Designing a minibinder for an Actinomycetes acyl carrier protein

The target is an acyl carrier protein from Actinomycetes, with this sequence: MPVESRDTVVKEVTRYIQDELLNGDRSAGLTTGTPLLGWGILNSIDTARLVGFIRERFGVRVPPGHIVEKHFKNIECIADLVVALSEAGARTEPARGET

The starting design is an 85-residue minibinder: PSLEEKLDKMVKDTLKEGRKNLSPKLVDEMEVTLENIVDMIRYAAAKAEAGKGGKGIYANLLKEFKKSPEAVANKVIAAFKKAAQ

This is the structural model for those sequences.
Amino acid sequence: MPVESRDTVVKEVTRYIQDELLNGDRSAGLTTGTPLLGWGILNSIDTARLVGFIRERFGVRVPPGHIVEKHFKNIECIADLVVALSEAGARTEPARGET
Amino acid sequence: PSLEEKLDKMVKDTLKEGRKNLSPKLVDEMEVTLENIVDMIRYAAAKAEAGKGGKGIYANLLKEFKKSPEAVANKVIAAFKKAAQ
């Protein structure tokens, strides 16, 4: 899986939250800095949905231990996590596909 | 019933219900979401047993599940029915 740019991750996660989790409701005034957990925008079910989207769209598995405020605070932190996990997989996975 | 038995039943019941009303694509997405929910509940239960249970989405999810696995399943179904609109 190619490593997506941080900007692409930010755009795609923002779109998903706006369109799928908020159902196009823009009244919350969502920005990339909006506190998602603190403002209750992400409940447990929607967080699980978002983790599923991240796996499907970016090929990145978010471990349960990483579903914490420092990483899921806002879209920017989520994007940082996705890029970091993606880069770790690219460097540490047997990316050669050799067997 | 054990935690694992309750989790297994919740997943099976939710998928069975989802297949009645949701497209195959949405059912696939729901299955992945259910896997994540199961992992989150297992993680929260392990933390609680170690005396490290806390507040937040994990504690709330585990509390909801212990009260009613069906309620958690219904929330998942409702989320995906809303997405189908």
């Amino acid at each position: 899986m190619p490593v997506e740019s941080r900007d692409t991750v930010v755009k795609e996660v923002t779109r998903y939250i706006q369109d799928e989790l908020l159902n196009g409701d823009r009244s919350a005034g969502l920005t990339t800095g909006t506190p998602l957990l603190g403002w209750g925008i992400l409940n447990s079910i929607d967080t699980a949905r978002l983790v599923g989207f991240i796996r499907e769209r970016f090929g990145v598995r978010v471990p349960p231990g990483h579903i914490v405020e420092k990483h899921f605070k806002n879209i920017e932190c989520i994007a940082d996590l996705v890029v970091a996990l993606s880069e770790a997989g690219a460097r540490t996975e047997p990316a050669r596909g050799e067997t | 019933p054990s935690l694992e038995e309750k989790l297994d039943k919740m997943v099976k019941d939710t998928l069975k219900e989802g297949r009645k009303n949701l497209s195959p694509k949405l059912v696939d997405e729901m299955e992945v979401t259910l896997e994540n929910i199961v992992d989150m509940i297992r993680y929260a239960a392990a933390k609680a047993e170690a005396g490290k249970g806390g507040k937040g989405i994990y504690a709330n999810l585990l509390k909801e599940f212990k009260k009613s696995p069906e309620a958690v399943a219904n929330k998942v179904i409702a989320a995906f029915k809303k997405a189908a609109q």

All structures and binding effects described here come from computation, and none is an experimental observation.

The first variant changes tyrosine 58 to glutamine in the binder's third helix, and predicted binding is stronger. Tyr58 lies against the target's Pro64 and Ile67 and hydrogen-bonds to the Pro64 backbone. Gln58 gives up the packing on Pro64 but bonds to the backbones of both residues, while the binder's Ile57 gains contact with the target's Leu37. A slimmer, more flexible side chain may fit here more easily than the aromatic ring. This becomes the best design so far.

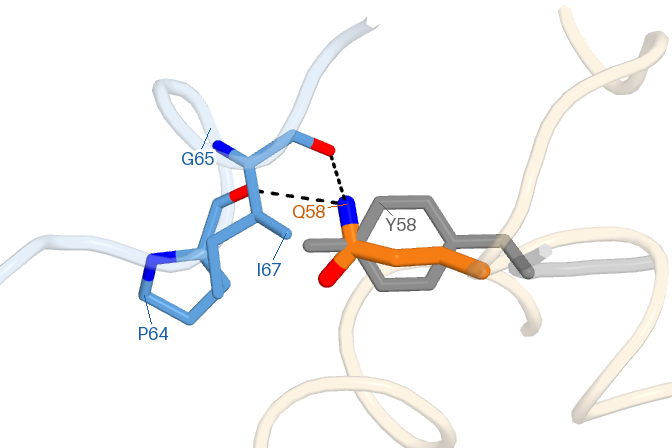
Tyrosine 58 to glutamine beside Pro64, Gly65 and Ile67, with the old side chain in gray, the new one in orange and target residues in blue. Only one of the repeated predictions is pictured each time, with dashes for its possible hydrogen bonds; the text follows the consensus of the predictions, so the two can differ.

Changing the new glutamine 58 to isoleucine leaves predicted binding about the same. Ile58 rests on the target's Pro64 and Ile67 but has no polar group to bond to their backbones. Either nonpolar contact makes up for those hydrogen bonds or they contribute little. Gln58 stays.

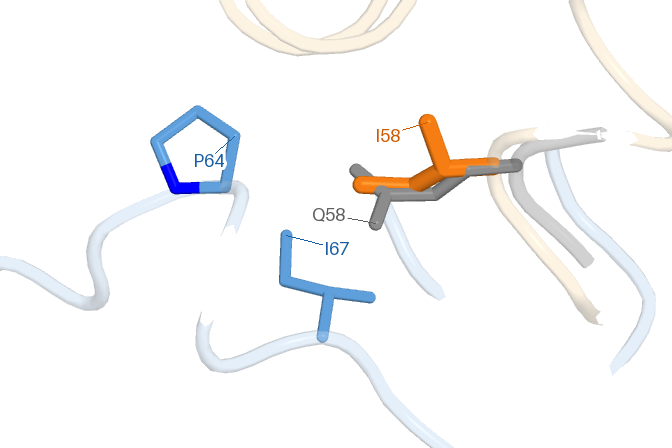
Glutamine 58 to isoleucine, with the target's Pro64 and Ile67.

Replacing glutamate 31 with lysine, in the binder's second helix, has no clear effect on the modelled interaction. Neither side chain makes lasting contact with the target, which probably explains why reversing the charge matters so little. The replacement is not kept.

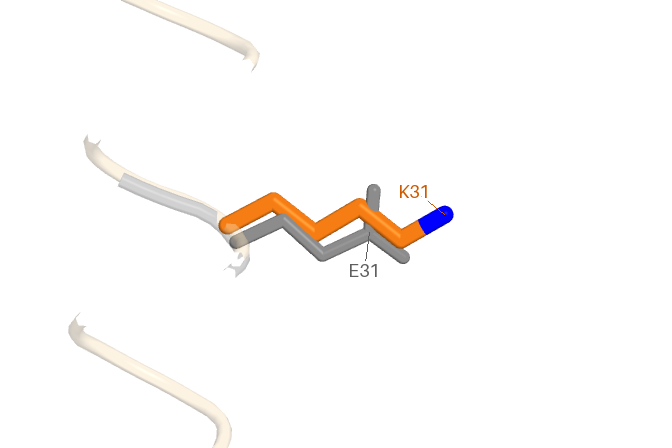
Glutamate 31 to lysine, with no target residue near enough to draw.

A variant with two replacements in the second helix, glutamate 29 to tyrosine and methionine 40 to alanine, is a far poorer predicted binder. Where Glu29 has no steady partner, Tyr29 lies against the target's Arg49, Gly52 and Phe53 and hydrogen-bonds to Tyr16 and to the backbones of Arg49 and Phe53. Ala40, however, loses the methionine's contacts with the target's Ala48 and Ile67 and only grazes Pro64. The missing nonpolar bulk is a plausible cause, although the two effects cannot be separated. Both replacements are dropped.

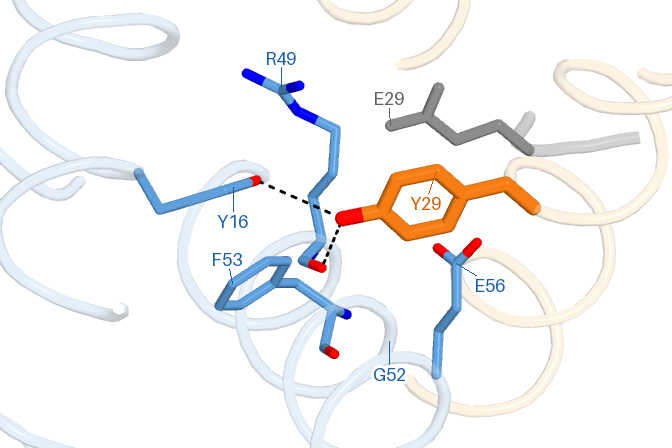
Glutamate 29 to tyrosine, with the target's Tyr16, Arg49, Gly52, Phe53 and Glu56.

In the binder's fourth helix, lysine 75 to alanine together with alanine 83 to leucine is expected to reduce affinity. Lys75 leans on the target's Ile45, which the short alanine hardly reaches. Leu83 turns a glancing contact with the target's Arg49 into packing against Arg49 and Glu20. Losing cover over Ile45 may be costly, or leucine may be a poor match for these charged neighbors. Neither is carried forward.

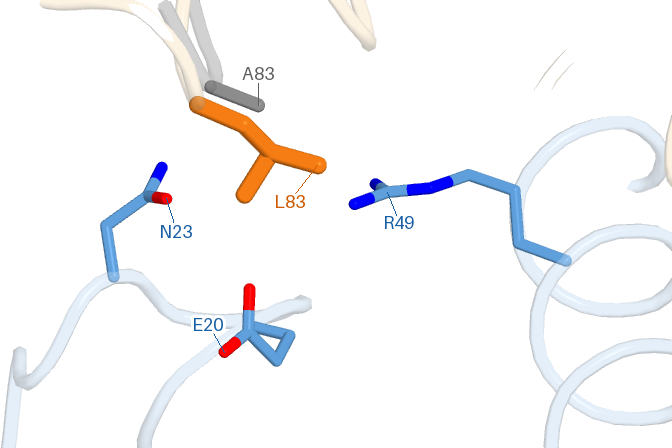
Alanine 83 to leucine, with the target's Glu20, Asn23 and Arg49.

With leucine 61 to methionine in the third helix and alanine 79 to phenylalanine in the fourth, the modelled interaction gets much weaker. Met61 keeps the leucine's contact with the target's Ser44 and adds Ile45, and Phe79 presses on the target's Arg49, which Ala79 only brushes. Meanwhile the binder's Val76, Phe80 and Lys82 lose their respective contacts with Ile45, Arg49 and Asn23. This suggests that added bulk, perhaps the new ring, pushes the fourth helix off the target. The pair is discarded.

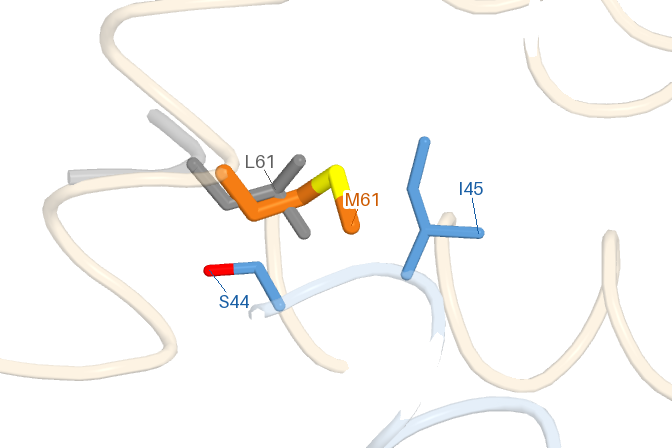
Leucine 61 to methionine, with the target's Ser44 and Ile45.

Combining glutamate 29 to arginine in the second helix with glutamine 58 to lysine in the third is expected to enhance affinity. Arg29 forms a salt bridge with the target's Glu56, where the original glutamate has no steady contact and carries the same charge. Lys58 preserves the hydrogen bonds to the target's Pro64 and Ile67 backbones, with its packing shifted from Ile67 to Pro64. The binder's Ile57 also gains the target's Val68, and its Ala79 settles against Arg49. The new charge pair is an appealing explanation, but neither replacement is tested alone. Both enter the best design so far.

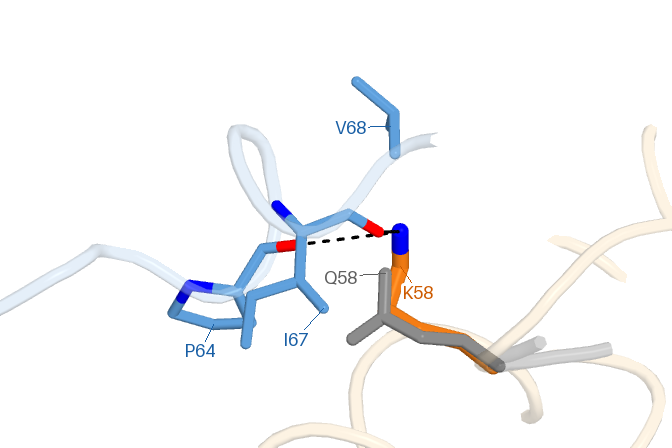
Glutamine 58 to lysine, with the target's Pro64, Ile67 and Val68.

Aspartate 39 to asparagine, in the second helix, ranks about level with the best design so far. Both side chains only skim the target's Pro64, so removing the charge appears to disturb little. Asp39 is retained.

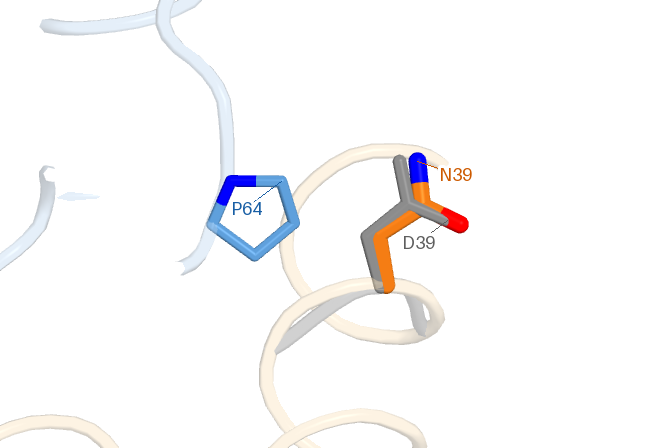
Aspartate 39 to asparagine, with the target's Pro64.

Predicted binding is also essentially unchanged by isoleucine 57 to methionine in the third helix. Ile57 nestles among the target's Leu37, Ser44, Thr47, Ile67 and Val68, and its backbone hydrogen-bonds to Ser44. Met57 keeps all of this except Val68, and the binder's Ile37 picks up the target's Ile45. This largely nonpolar site seems to accept either hydrophobic shape. Ile57 remains.

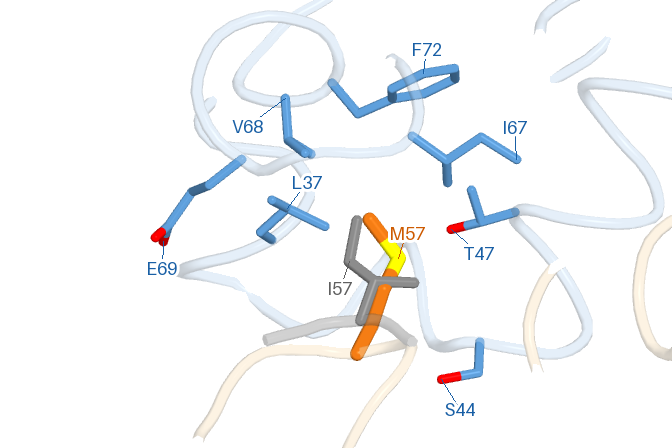
Isoleucine 57 to methionine, with the target's Leu37, Ser44, Thr47, Ile67, Val68, Glu69 and Phe72.

Switching lysine 55 to glutamate, in the loop before the binder's third helix, gives a comparable predicted binder. Neither residue holds a contact with the target, so the charge here probably has little to act on. The change is not adopted.

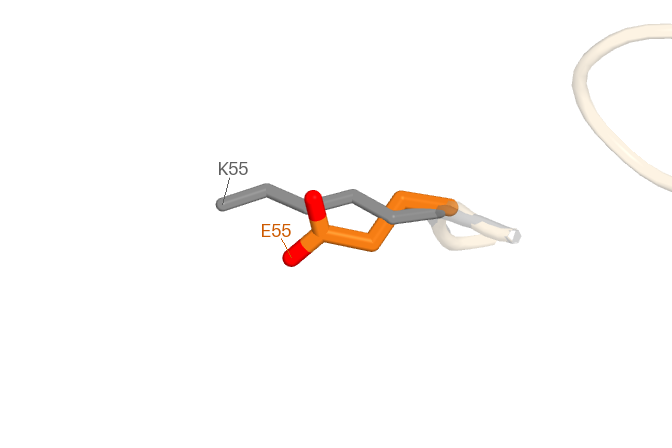
Lysine 55 to glutamate, with no target residue within drawing range.

When glutamate 35 to arginine in the second helix is paired with leucine 61 to lysine in the third, predicted binding is far weaker. The variant cannot be placed reliably on the target, so only the old contacts offer clues. Glu35 pairs with the target's Arg55, which an arginine could repel, and Leu61 sits against the target's Ser44, where lysine could bring a charge into a sheltered spot. Either or both may be responsible, and neither is kept.

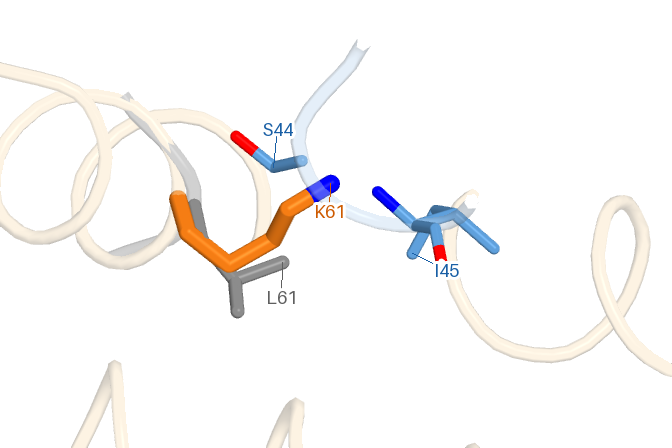
Leucine 61 to lysine, overlaid on the earlier design's pose, with the target's Ser44 and Ile45.

On its own, glutamate 35 to leucine leaves the modelled interaction much as it is. The salt bridge to the target's Arg55 disappears, and Leu35 finds no steady partner. The bridge therefore seems dispensable, and its loss alone is unlikely to explain the previous result. The design keeps Glu35.

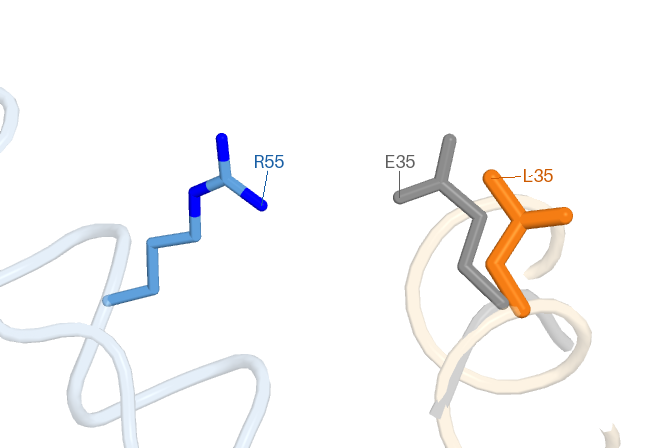
Glutamate 35 to leucine, with the target's Arg55.

Lysine 58 to alanine, along with serine 68 to aspartate in the loop after the third helix, is expected to leave affinity about the same. Ala58 loses the backbone hydrogen bonds to the target's Pro64 and Ile67 and the packing on Pro64, while binder position 68 has no steady contact either way. Those bonds again look optional, which hints that the earlier gain from replacing Tyr58 owes more to removing the ring. Neither change is taken up.

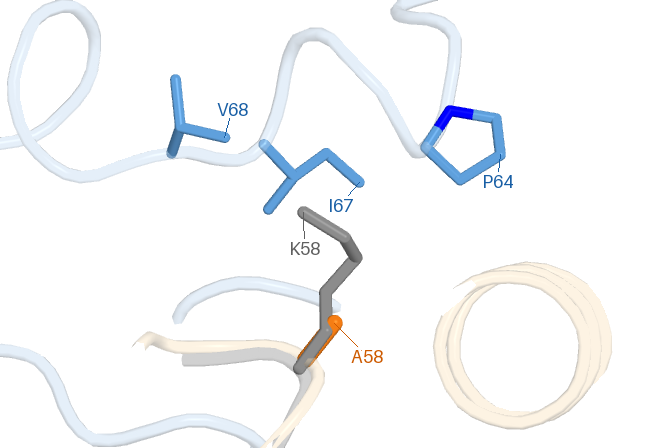
Lysine 58 to alanine, with the target's Pro64, Ile67 and Val68.

The variant carrying valine 32 to isoleucine and aspartate 39 to glutamine, both in the second helix, ranks neither higher nor lower. Val32 grazes the target's Gly52, and Ile32 adds only a light touch on Arg55. Gln39, like aspartate, just brushes the target's Pro64. Both positions seem too peripheral for these modest changes to matter, and the best design so far stands.

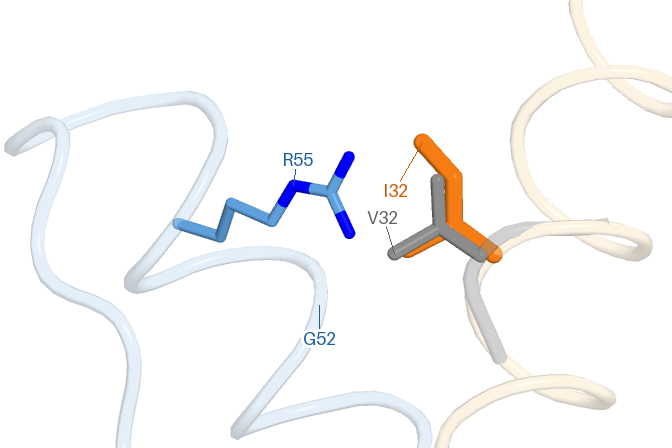
Valine 32 to isoleucine, with the target's Gly52 and Arg55.

Changing lysine 58 to histidine and, in the fourth helix, valine 76 to alanine makes a poorer predicted binder. His58 still bonds to the target's Pro64 and Ile67 backbones, and packs against Ile67 instead of Pro64. Ala76 nearly loses the valine's contact with the target's Ile45, although the binder's Ile37 now reaches that residue. Thinner packing on Ile45 is a likely cause, but the return of a ring at 58 could contribute. Both are set aside.

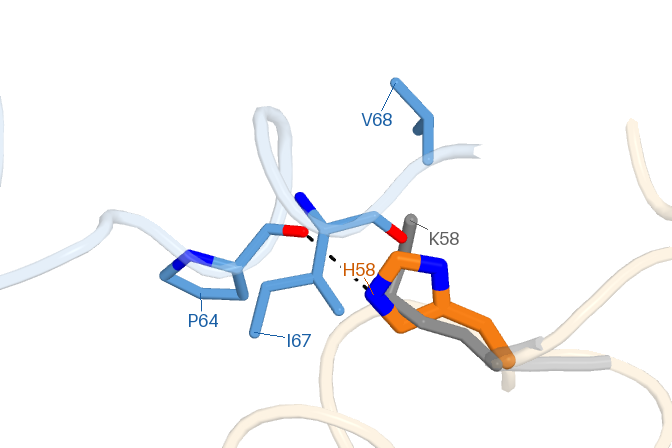
Lysine 58 to histidine, with the target's Pro64, Ile67 and Val68.

Isoleucine 57 to glutamate with valine 76 to phenylalanine is expected to reduce affinity sharply. Glu57 adds hydrogen bonding to the target's Ser44, touches Asn43 and stays on Leu37, but loses Thr47, Ile67 and Val68. Phe76 remains against the target's Ile45. Hydrogen bonds probably cannot repay the cost of putting a charge in the nonpolar site around binder position 57, and the larger residue at 76 may also crowd the interface. The pair is not retained.

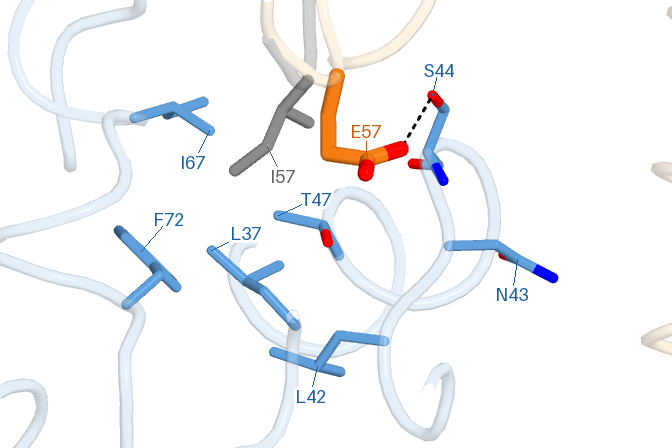
Isoleucine 57 to glutamate, with the target's Leu37, Leu42, Asn43, Ser44, Thr47, Ile67 and Phe72.

With methionine 40 to asparagine and leucine 61 to tyrosine, the modelled interaction becomes far weaker. No trustworthy bound arrangement emerges, so the new contacts are unknown. Asparagine is shorter and more polar than the methionine that covers the target's Ala48 and Ile67, and tyrosine may be too large for the leucine's place against Ser44. Neither replacement goes forward.

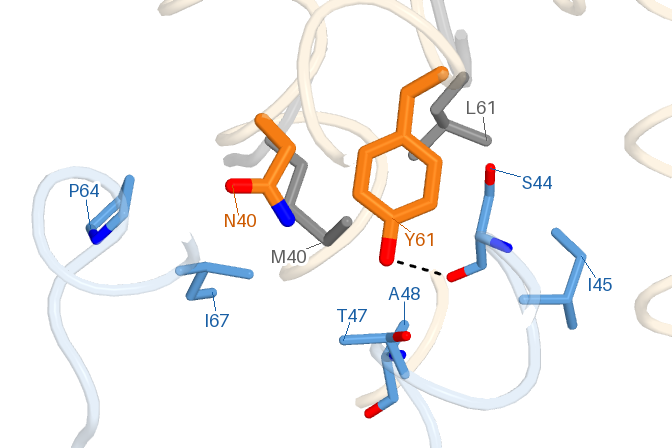
Leucine 61 to tyrosine and methionine 40 to asparagine, with the target's Ser44, Ile45, Thr47, Ala48, Pro64 and Ile67.

Lengthening aspartate 39 to glutamate makes no real difference to predicted binding. Asp39 only skims the target's Pro64, whereas Glu39 reaches the target's Arg61 and forms a salt bridge. An exposed charge pair at the rim may gain little over contact with water. Asp39 stays.

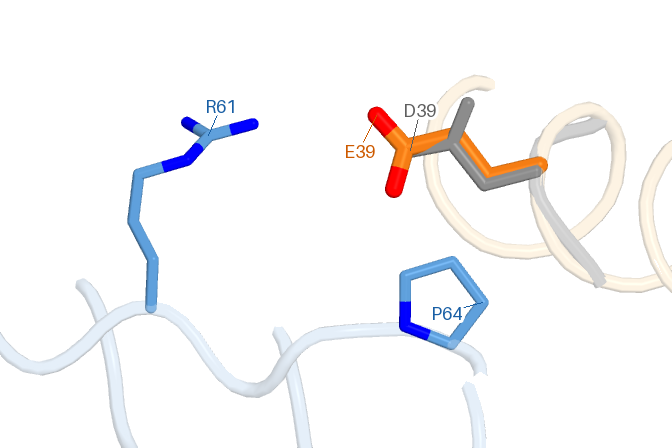
Aspartate 39 to glutamate, with the target's Arg61 and Pro64.

The best design overall differs from the start by glutamate 29 to arginine and tyrosine 58 to lysine. Its predicted binding is far stronger than that of the starting design, and its interface is modelled with confidence. Its sequence is: PSLEEKLDKMVKDTLKEGRKNLSPKLVDRMEVTLENIVDMIRYAAAKAEAGKGGKGIKANLLKEFKKSPEAVANKVIAAFKKAAQ

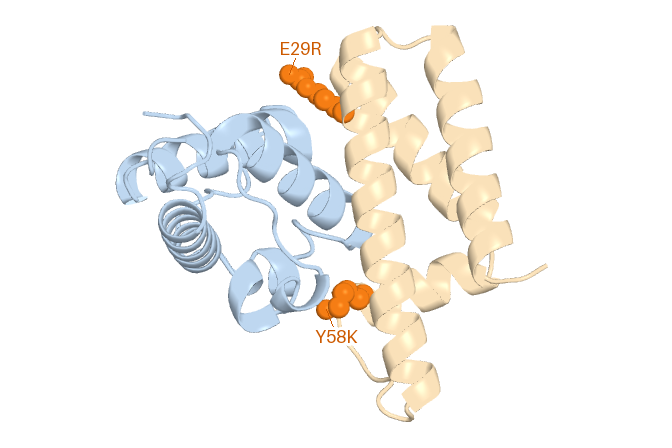
The final complex, with the target in pale blue, the binder in pale orange and the side chains that differ from the start as orange spheres.

For this target, the predictions favor a nonpolar core covering Ser44, Ile45, Ala48 and Ile67. On the binder, that means isoleucine or methionine at 57, methionine at 40, leucine at 61 and valine at 76, with Lys75 alongside and a small residue at 79. Every variant altering 40, 61 or 76 is a poorer predicted binder, though each carries a second replacement, so the case for any single position is indirect. The binder's Thr33, Asn36, Ile37, Tyr43, Phe80 and Lys82 also line the interface but are never varied.

Around that core, the predictions favor arginine at binder position 29, facing the target's Glu56, and a non-aromatic residue at 58, with lysine in the best design. Binder positions 31, 32, 39, 55 and 68 tolerate the changes tried, and salt bridges from 35 or 39 add little. The changes to avoid appear to be charge at 57 or 61, short side chains at 40 or 76, and aromatic bulk at 61, 76 or 79, even when these variants gain new contacts.